# Reshaping a minibinder for a LytTR family regulator

The target is a LytTR family transcriptional regulator from Odoribacter splanchnicus, possibly just one domain of it.

Target sequence: MDKSSRQNKWNEVTHIIRQNEYIFIYYINAQREILEVEQYSLNSLLLYNENFVRVNYNTIVNKKFINSIHRIRRKIVLLIDKTEVVVSRRKSYYFK

The starting minibinder has 76 residues: SNPSAASLEAARRLAKVVQEGIEKMKARSGEVDKNGEKVLSPKQKRRVISVLRDEARETSNPAIKAVIERIISQLQ

Backbone model:
Amino acid sequence: MDKSSRQNKWNEVTHIIRQNEYIFIYYINAQREILEVEQYSLNSLLLYNENFVRVNYNTIVNKKFINSIHRIRRKIVLLIDKTEVVVSRRKSYYFK
Amino acid sequence: SNPSAASLEAARRLAKVVQEGIEKMKARSGEVDKNGEKVLSPKQKRRVISVLRDEARETSNPAIKAVIERIISQLQ
């Protein structure tokens, strides 16, 4: 039984994206898991890791995996896997 | 009128997911009550309440709103 692997999977999440009725969970190893919106909400998933931050209506990022923050025209969070996430104006206060 | 079975099931599911999230937070807390049981830190408690209030504002399901209000009441 590989309990420690199951318990730690949330620590390996880089970001979570909601699209329509699905929630996509992305891992540092580039794997993806799919959940249904009816069974989970984005907000409830914030409780699974204190480093999860909702950066716009559809996206949670893991602060541990943010590489840089760019503030040219819109705030863009660049994750260590090179994914770029746009921060909504409402959520921008959390990054400055 | 009475909430539908689907509405109640969604609320039960949310409660389970929220409780699982709270237990994971407690495991990382380092704070204990007078009985030695792990409890949420004040910062963690504020985060849980903030997240739950956002969910209550976004949902149109009154059973979910009721579950959220009950959980917040238990935390305060």
């Amino acid at each position: 039984m590989d309990k420690s692997s199951r318990q730690n999977k949330w620590n390996e999440v880089t970001h979570i994206i909601r699209q329509n009725e699905y929630i996509f969970i992305y891992y540092i190893n580039a794997q993806r898991e799919i959940l249904e919106v009816e069974q989970y909400s984005l907000n409830s998933l914030l409780l699974y890791n204190e480093n999860f931050v909702r950066v716009n209506y559809n996206t949670i990022v893991n602060k541990k995996f943010i590489n840089s923050i760019h503030r040219i025209r819109r705030k863009i969070v660049l994750l260590i896997d090179k994914t770029e996430v746009v921060v909504s104006r409402r959520k921008s206060y959390y990054f400055k | 009128s009475n909430p539908s079975a689907a509405s109640l099931e969604a609320a039960r599911r949310l409660a389970k997911v929220v409780q699982e999230g709270i237990e994971k937070m407690k495991a990382r807390s380092g704070e204990v009550d007078k009985n030695g049981e792990k409890v949420l830190s004040p910062k963690q408690k504020r985060r849980v309440i903030s997240v739950l209030r956002d969910e209550a504002r976004e949902t149109s399901n009154p059973a979910i709103k009721a579950v959220i209000e009950r959980i917040i009441s238990q935390l305060q």

The site includes the target's helical residues Trp10, Asn43, Leu46, Leu47 and Tyr48, along with nearby loops and the strand residues Phe52 and Arg54. The binder meets it with two helices.

All structures and outcomes here are computed, with no experimental confirmation. Each round makes replacements in the current lead, the best binder so far.

## Round 1: Glu9 to Arg, Arg13 to Tyr

Q: Are these replacements tolerated without loss of affinity?

A: Yes, and predicted affinity even improves. On the binder's first helix, Glu9 has no lasting contact, whereas Arg9 forms a salt bridge with target Glu38. Arg13 only grazes target Gln39, while Tyr13 rests against both target residues. Opposite charges and added ring surface may each help. This variant becomes the current lead.

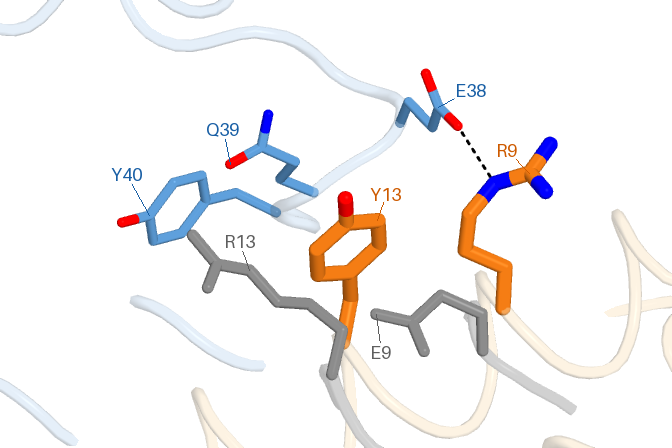
Binder Glu9 to Arg and Arg13 to Tyr, with old side chains gray, new ones orange, and target Glu38, Gln39 and Tyr40 blue. The close-ups each come from a single predicted structure, whose polar contacts are dashed; some don't hold up in repeat predictions, and the text doesn't count them.

## Round 2: Gly21 to Arg, Arg47 to Leu

Q: How should this variant rank against the current lead?

A: Far below it in predicted binding, with no reliable placement on the target. In the lead, second-helix Arg47 hydrogen-bonds to the backbone of target Leu46, Asn49 and Phe52, which a leucine side chain cannot do. First-helix Gly21 skims target Leu47 and Tyr48, where arginine may not fit.

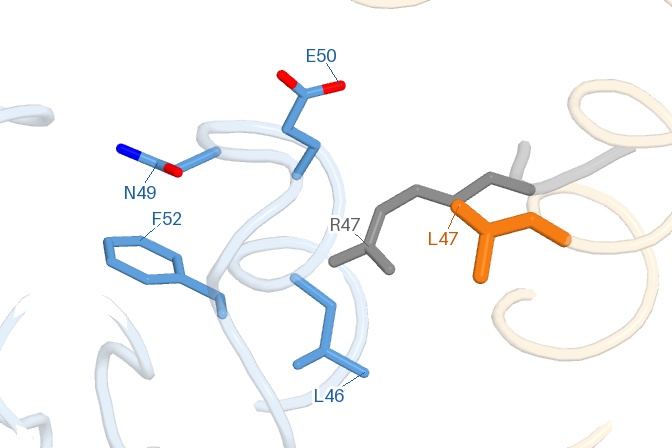
Binder Arg47 to Leu, with target Leu46, Asn49, Glu50 and Phe52.

## Round 3: Gly21 to Tyr, Val51 to Gly

Q: Is binding enhanced by this pair?

A: No, predicted binding is greatly diminished, and the pose is uncertain. The lead's Val51, on the second helix, nestles against target Asn43, Leu46 and Leu47. Glycine would remove that packing, while a ring at binder position 21 could crowd the interface.

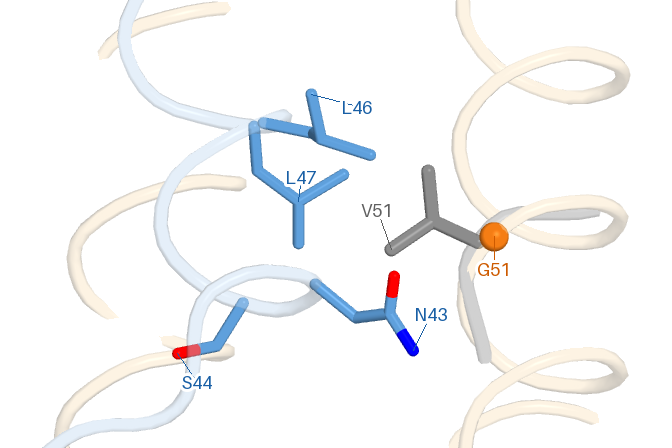
Binder Val51 to Gly, overlaid on the lead's pose, with target Asn43, Ser44, Leu46 and Leu47.

## Round 4: Tyr13 to Ala, Arg47 to Gln

Q: Could these replacements cost the binder some grip?

A: Yes, the modelled grip loosens. Ala13 still meets target Gln39 but no longer target Glu38. Gln47 makes none of arginine's backbone hydrogen bonds, perhaps because it is too short. Elsewhere, binder Arg28 gains a bond to the backbone of target Leu47, while binder Arg9 loses its salt bridge.

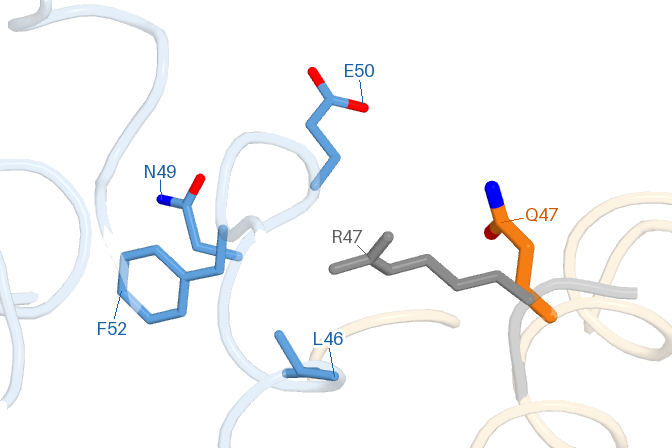
Binder Arg47 to Gln, with target Leu46, Asn49, Glu50 and Phe52.

## Round 5: Glu55 to Arg, Glu58 to Asp

Q: Is this pair tolerated without loss of affinity?

A: No, predicted affinity falls sharply, and no dependable pose emerges. On the lead's second helix, Glu55 hydrogen-bonds to target Ser41 and Asn43, while Glu58 bonds to target Asn43 and forms a salt bridge with target Arg54. Reversing one charge and shortening the other side chain probably disrupts this network.

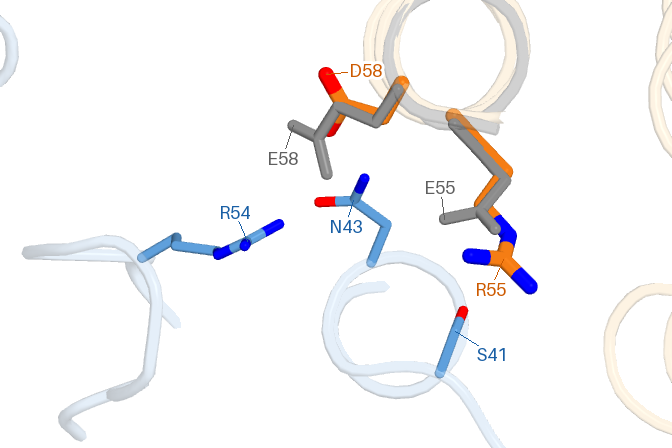
Binder Glu55 to Arg and Glu58 to Asp, overlaid on the lead's pose, with target Ser41, Asn43 and Arg54.

## Round 6: Lys24 to Phe, Glu55 to Leu

Q: Where does this variant rank against the current lead?

A: Below it in predicted binding. The lead's first-helix Lys24 lies against target Tyr48, and Phe24 adds contacts with target Arg6 and Trp10. Leu55 touches target Asn43 and Ser44 but gives up glutamate's hydrogen bonds. That polar loss may outweigh the extra packing.

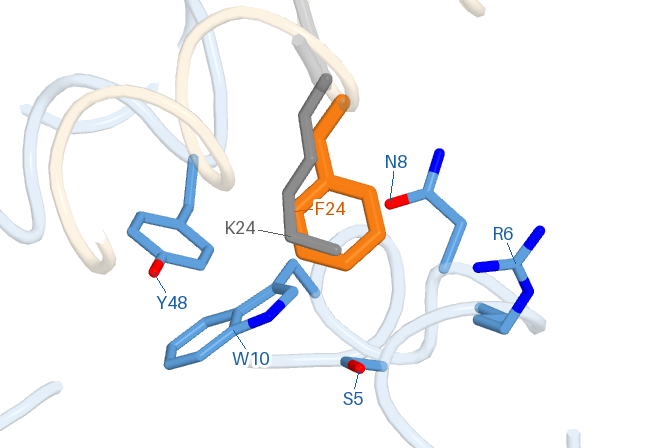
Binder Lys24 to Phe, with target residues including Arg6, Trp10 and Tyr48.

## Round 7: Tyr13 to Asp, Ala27 to Leu

Q: Do these replacements enhance binding?

A: No, computed binding is much weaker. Asp13 only brushes target Glu38 and Gln39, where tyrosine packs, and binder Arg9 loses its salt bridge. An acid beside target Glu38 is plausibly unfavorable. Binder position 27, on the first helix, makes no lasting contact as either alanine or leucine.

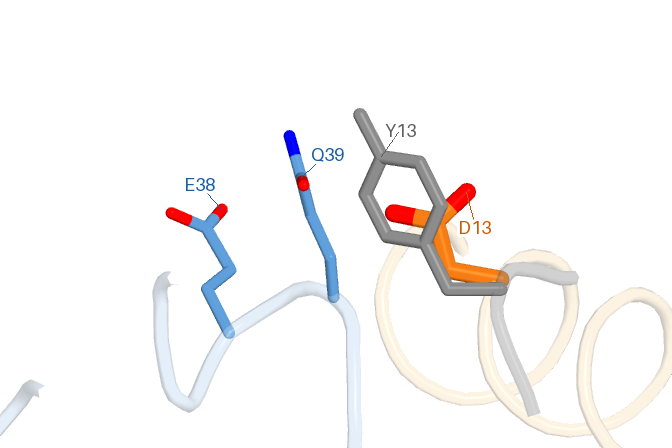
Binder Tyr13 to Asp, with target Glu38 and Gln39.

## Round 8: Leu14 to Glu, Glu58 to Ile

Q: Could this pair weaken the binder's grip?

A: Yes, the predicted grip loosens greatly, leaving the pose unresolved. Isoleucine cannot reproduce Glu58's polar links to target Asn43 and Arg54. The lead's first-helix Leu14 only skims target Ser41 and Ser44, so any harm from a charge there might involve the binder's own fold.

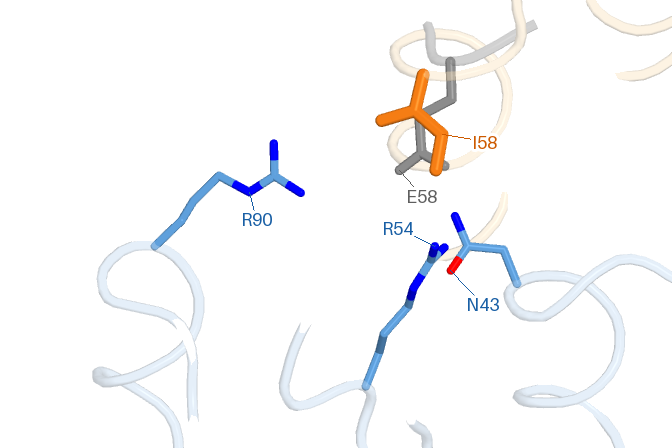
Binder Glu58 to Ile, with target Asn43, Arg54 and Arg90.

## Round 9: Tyr13 to Glu, Val48 to Asp

Q: Does affinity survive these replacements?

A: No, the predicted loss is large, and the binder cannot be placed reliably. The lead's second-helix Val48 presses against target Leu47, a hydrophobic partner that should suit aspartate poorly. Glu13 would also swap tyrosine's packing for a negative charge near target Glu38.

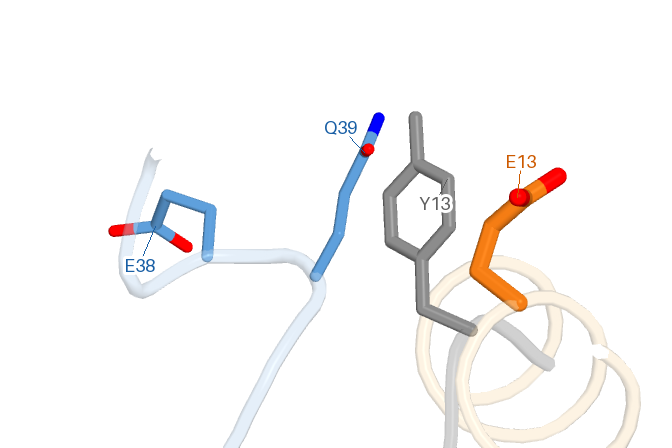
Binder Tyr13 to Glu, with target Glu38 and Gln39.

## Round 10: Leu14 to Val, Arg47 to Gln

Q: How does this variant compare with the current lead?

A: It ranks far below in predicted binding, without a trustworthy pose. Arg47's bonds to the target backbone are presumably lost again. The drop exceeds that of round 4, hinting that valine, a poorer helix former, adds a cost despite Leu14's slight contact with the target.

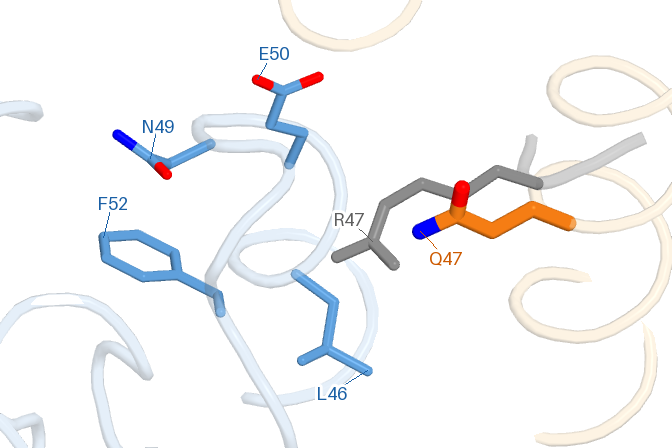
Binder Arg47 to Gln, with target Leu46, Asn49, Glu50 and Phe52.

## Round 11: Met25 to Gln, Gln44 to Glu

Q: Is binding enhanced in this variant?

A: No, modelled binding is greatly diminished. On the first helix, Gln25 turns methionine's light touch on target Leu47 into a hydrogen bond to its backbone. On the second, Glu44 trades a hydrogen bond to target Glu50 for a like charge beside it, a likely source of repulsion. Binder Arg9's salt bridge also disappears.

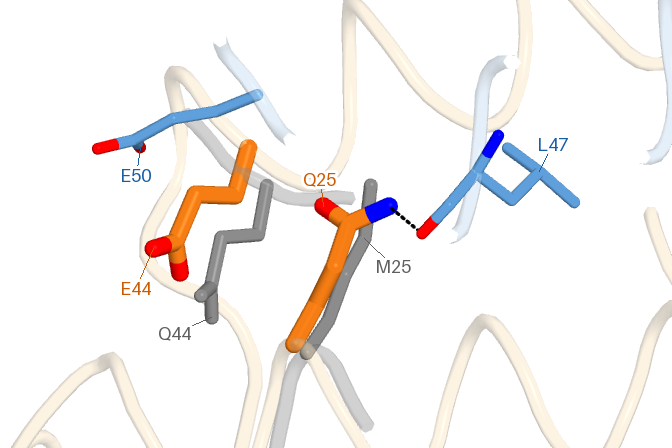
Binder Met25 to Gln and Gln44 to Glu, with target Leu47 and Glu50.

## Round 12: Leu14 to His, Glu55 to Ser

Q: Could these replacements loosen the binder's hold?

A: Yes, the predicted hold is far weaker. His14 makes more contact than leucine, bonding to the backbone of target Glu38 and lying against target Gln39, Tyr40 and Ser41. But Ser55 scarcely reaches glutamate's partners, target Ser41 and Asn43, and binder Arg9 and Val18 lose contacts. New contacts evidently need not repay lost ones.

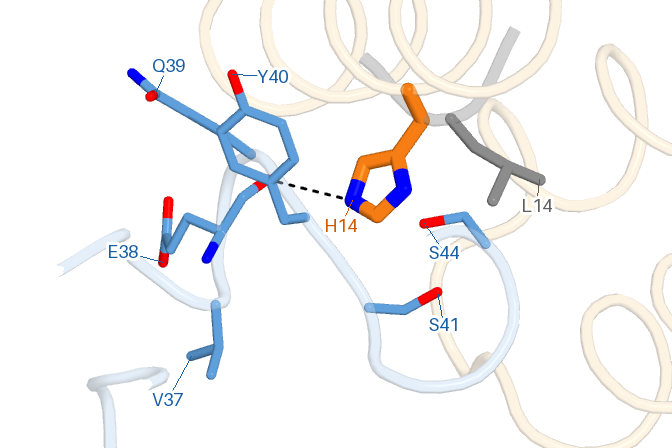
Binder Leu14 to His, with target residues including Glu38, Gln39, Tyr40 and Ser41.

## Round 13: Lys24 to Met, Arg28 to Tyr

Q: Are these replacements tolerated without loss of affinity?

A: Yes, and computed affinity even rises. Where Lys24 meets target Tyr48, Met24 also reaches target Trp10, and an uncharged, flexible chain may suit these rings. Further along the first helix, Arg28 grazes target Tyr48, Asn49 and Glu50, while Tyr28 only brushes target Asn11. Neither replacement is tested alone, and both carry forward in the current lead.

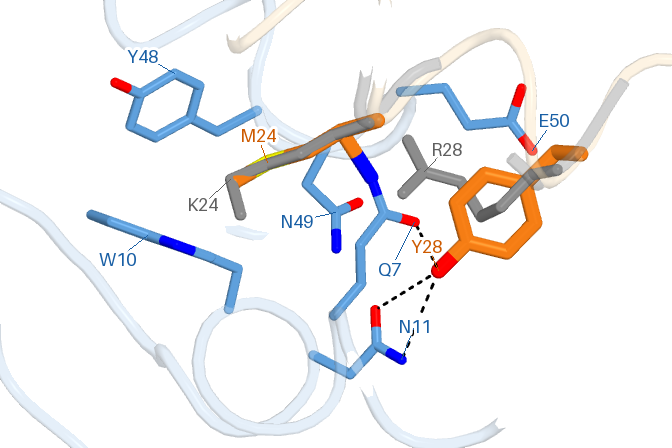
Binder Lys24 to Met and Arg28 to Tyr, with target residues including Trp10, Asn11 and Tyr48.

## Round 14: Met24 to Arg, Val48 to Thr

Q: How should this variant rank against the current lead?

A: Below it in predicted binding. Arg24 keeps the contacts with target Trp10 and Tyr48, and Thr48 keeps the one with target Leu47, so contacts alone do not explain the drop. Greater polarity against hydrophobic surfaces is one possibility.

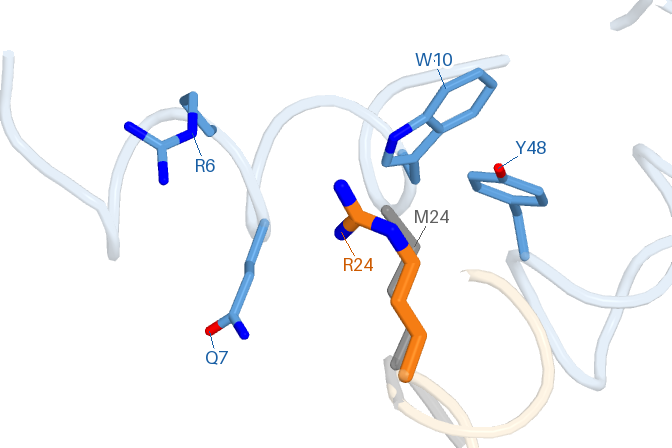
Binder Met24 to Arg, with target Arg6, Gln7, Trp10 and Tyr48.

## Round 15: Met24 to Gln, Val51 to His

Q: Does this pair strengthen binding?

A: No, predicted binding weakens. Gln24 retains methionine's aromatic partners. His51 keeps valine's contacts with target Leu46 and Leu47 but loses target Asn43. Hydrogen bonds from binder Glu20 to target Tyr48 and binder Glu55 to target Asn43 also vanish, suggesting that the replacements disturb their neighbors.

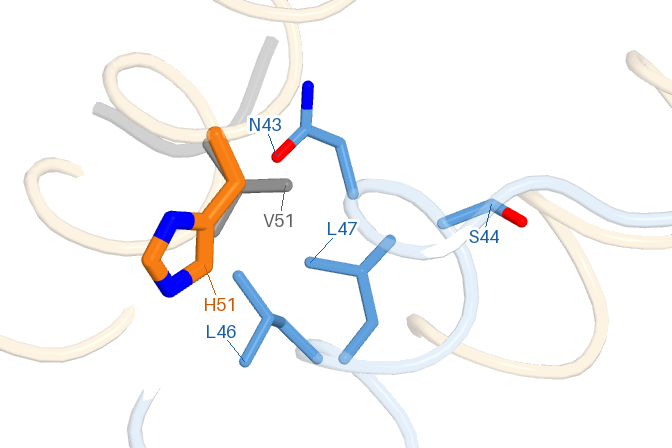
Binder Val51 to His, with target Asn43, Ser44, Leu46 and Leu47.

## Round 16: Val17 to Ala, Met25 to Gln

Q: Could this pair cost the binder some grip?

A: No, the modelled grip stays about the same. First-helix Val17 contacts target Tyr40, Ser44 and Tyr48; Ala17 keeps the packing against target Tyr40 and gains a backbone hydrogen bond to target Tyr48. Gln25 exchanges packing against target Leu47 for a bond to its backbone. Its tolerance here points toward Glu44 as round 11's main problem. The current lead is unchanged.

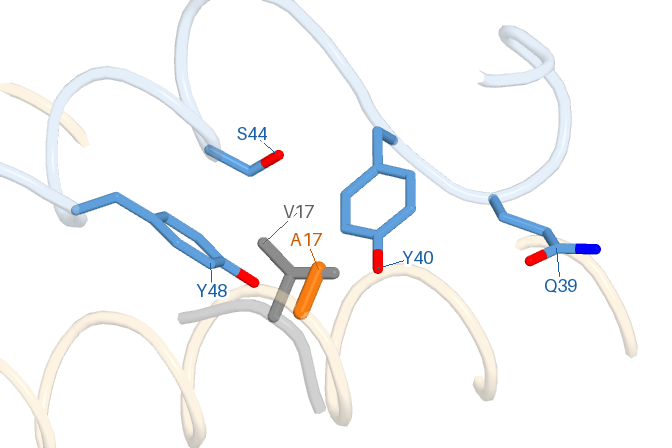
Binder Val17 to Ala, with target Gln39, Tyr40, Ser44 and Tyr48.

## Round 17: Val17 to Gly, Asp54 to Phe

Q: Is affinity preserved with these replacements?

A: No, predicted affinity drops steeply. Gly17 makes the backbone bond to target Tyr48 but loses all of valine's packing, and glycine may also destabilize the helix. On the second helix, Phe54 leans on target Asn43, which Asp54 hardly reaches. Either replacement could be responsible.

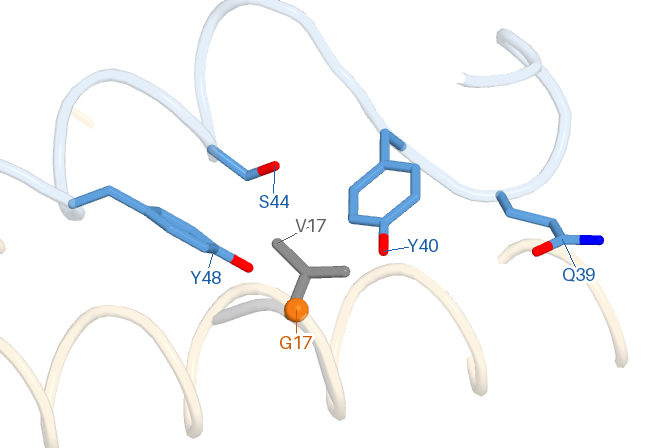
Binder Val17 to Gly, with target Gln39, Tyr40, Ser44 and Tyr48.

## Round 18: Arg9 to Phe, Arg47 to Glu

Q: Where does this variant stand against the current lead?

A: Far below it in predicted binding. Neither new side chain holds a lasting contact, so Arg9's salt bridge to target Glu38 and Arg47's bonds to the target backbone are gone. Glu47 cannot donate those hydrogen bonds and may be repelled by target Glu50.

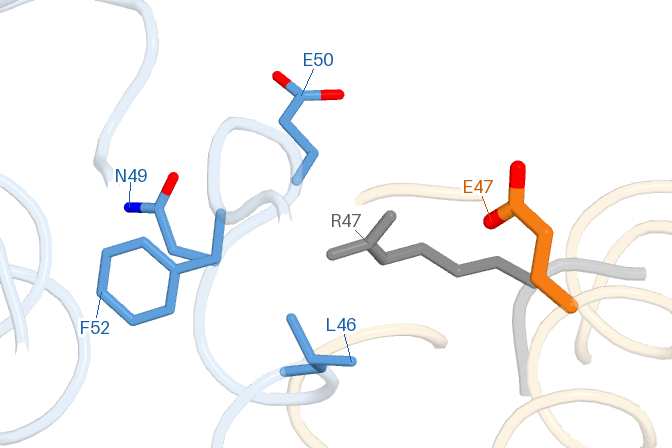
Binder Arg47 to Glu, with target Leu46, Asn49, Glu50 and Phe52.

## The resulting design

The best design comes from round 13 and carries Glu9 to Arg, Arg13 to Tyr, Lys24 to Met and Arg28 to Tyr. Its predicted binding is far better than the starting design's, and its interface is modelled with confidence.

Final sequence: SNPSAASLRAARYLAKVVQEGIEMMKAYSGEVDKNGEKVLSPKQKRRVISVLRDEARETSNPAIKAVIERIISQLQ

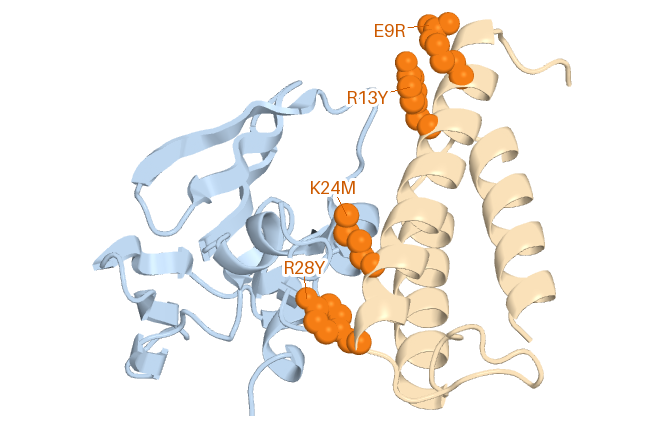
The whole final complex, with the target pale blue, the binder pale orange and side chains that differ from the start as orange spheres.

## What this target wants

Because the replacements come in pairs, preferences at single positions are inferences.

On the binder's first helix, the predictions favor Arg9 opposite target Glu38, Tyr13 against target Gln39, and an uncharged Met24 against target Trp10 and Tyr48, accompanied by Tyr28. Valine or alanine appears to serve at binder position 17, against target Tyr40. Binder Val18 and Met25 cover target Leu47, and binder Glu20 bonds to target Tyr48.

On the second helix, they favor the original chemistry: Arg47 to donate hydrogen bonds to the target backbone, compact hydrophobic Val48 and Val51 for the target's leucines, and the long acids Glu55 and Glu58 for target Ser41, Asn43 and Arg54.

The predictions disfavor variants with acids at binder positions 13, 44, 47 or 48, bulky residues at 21, glycine at 17 or 51, or a replaced Leu14. Above all, they favor adding contacts while keeping the polar links of binder Arg47, Glu55 and Glu58 intact.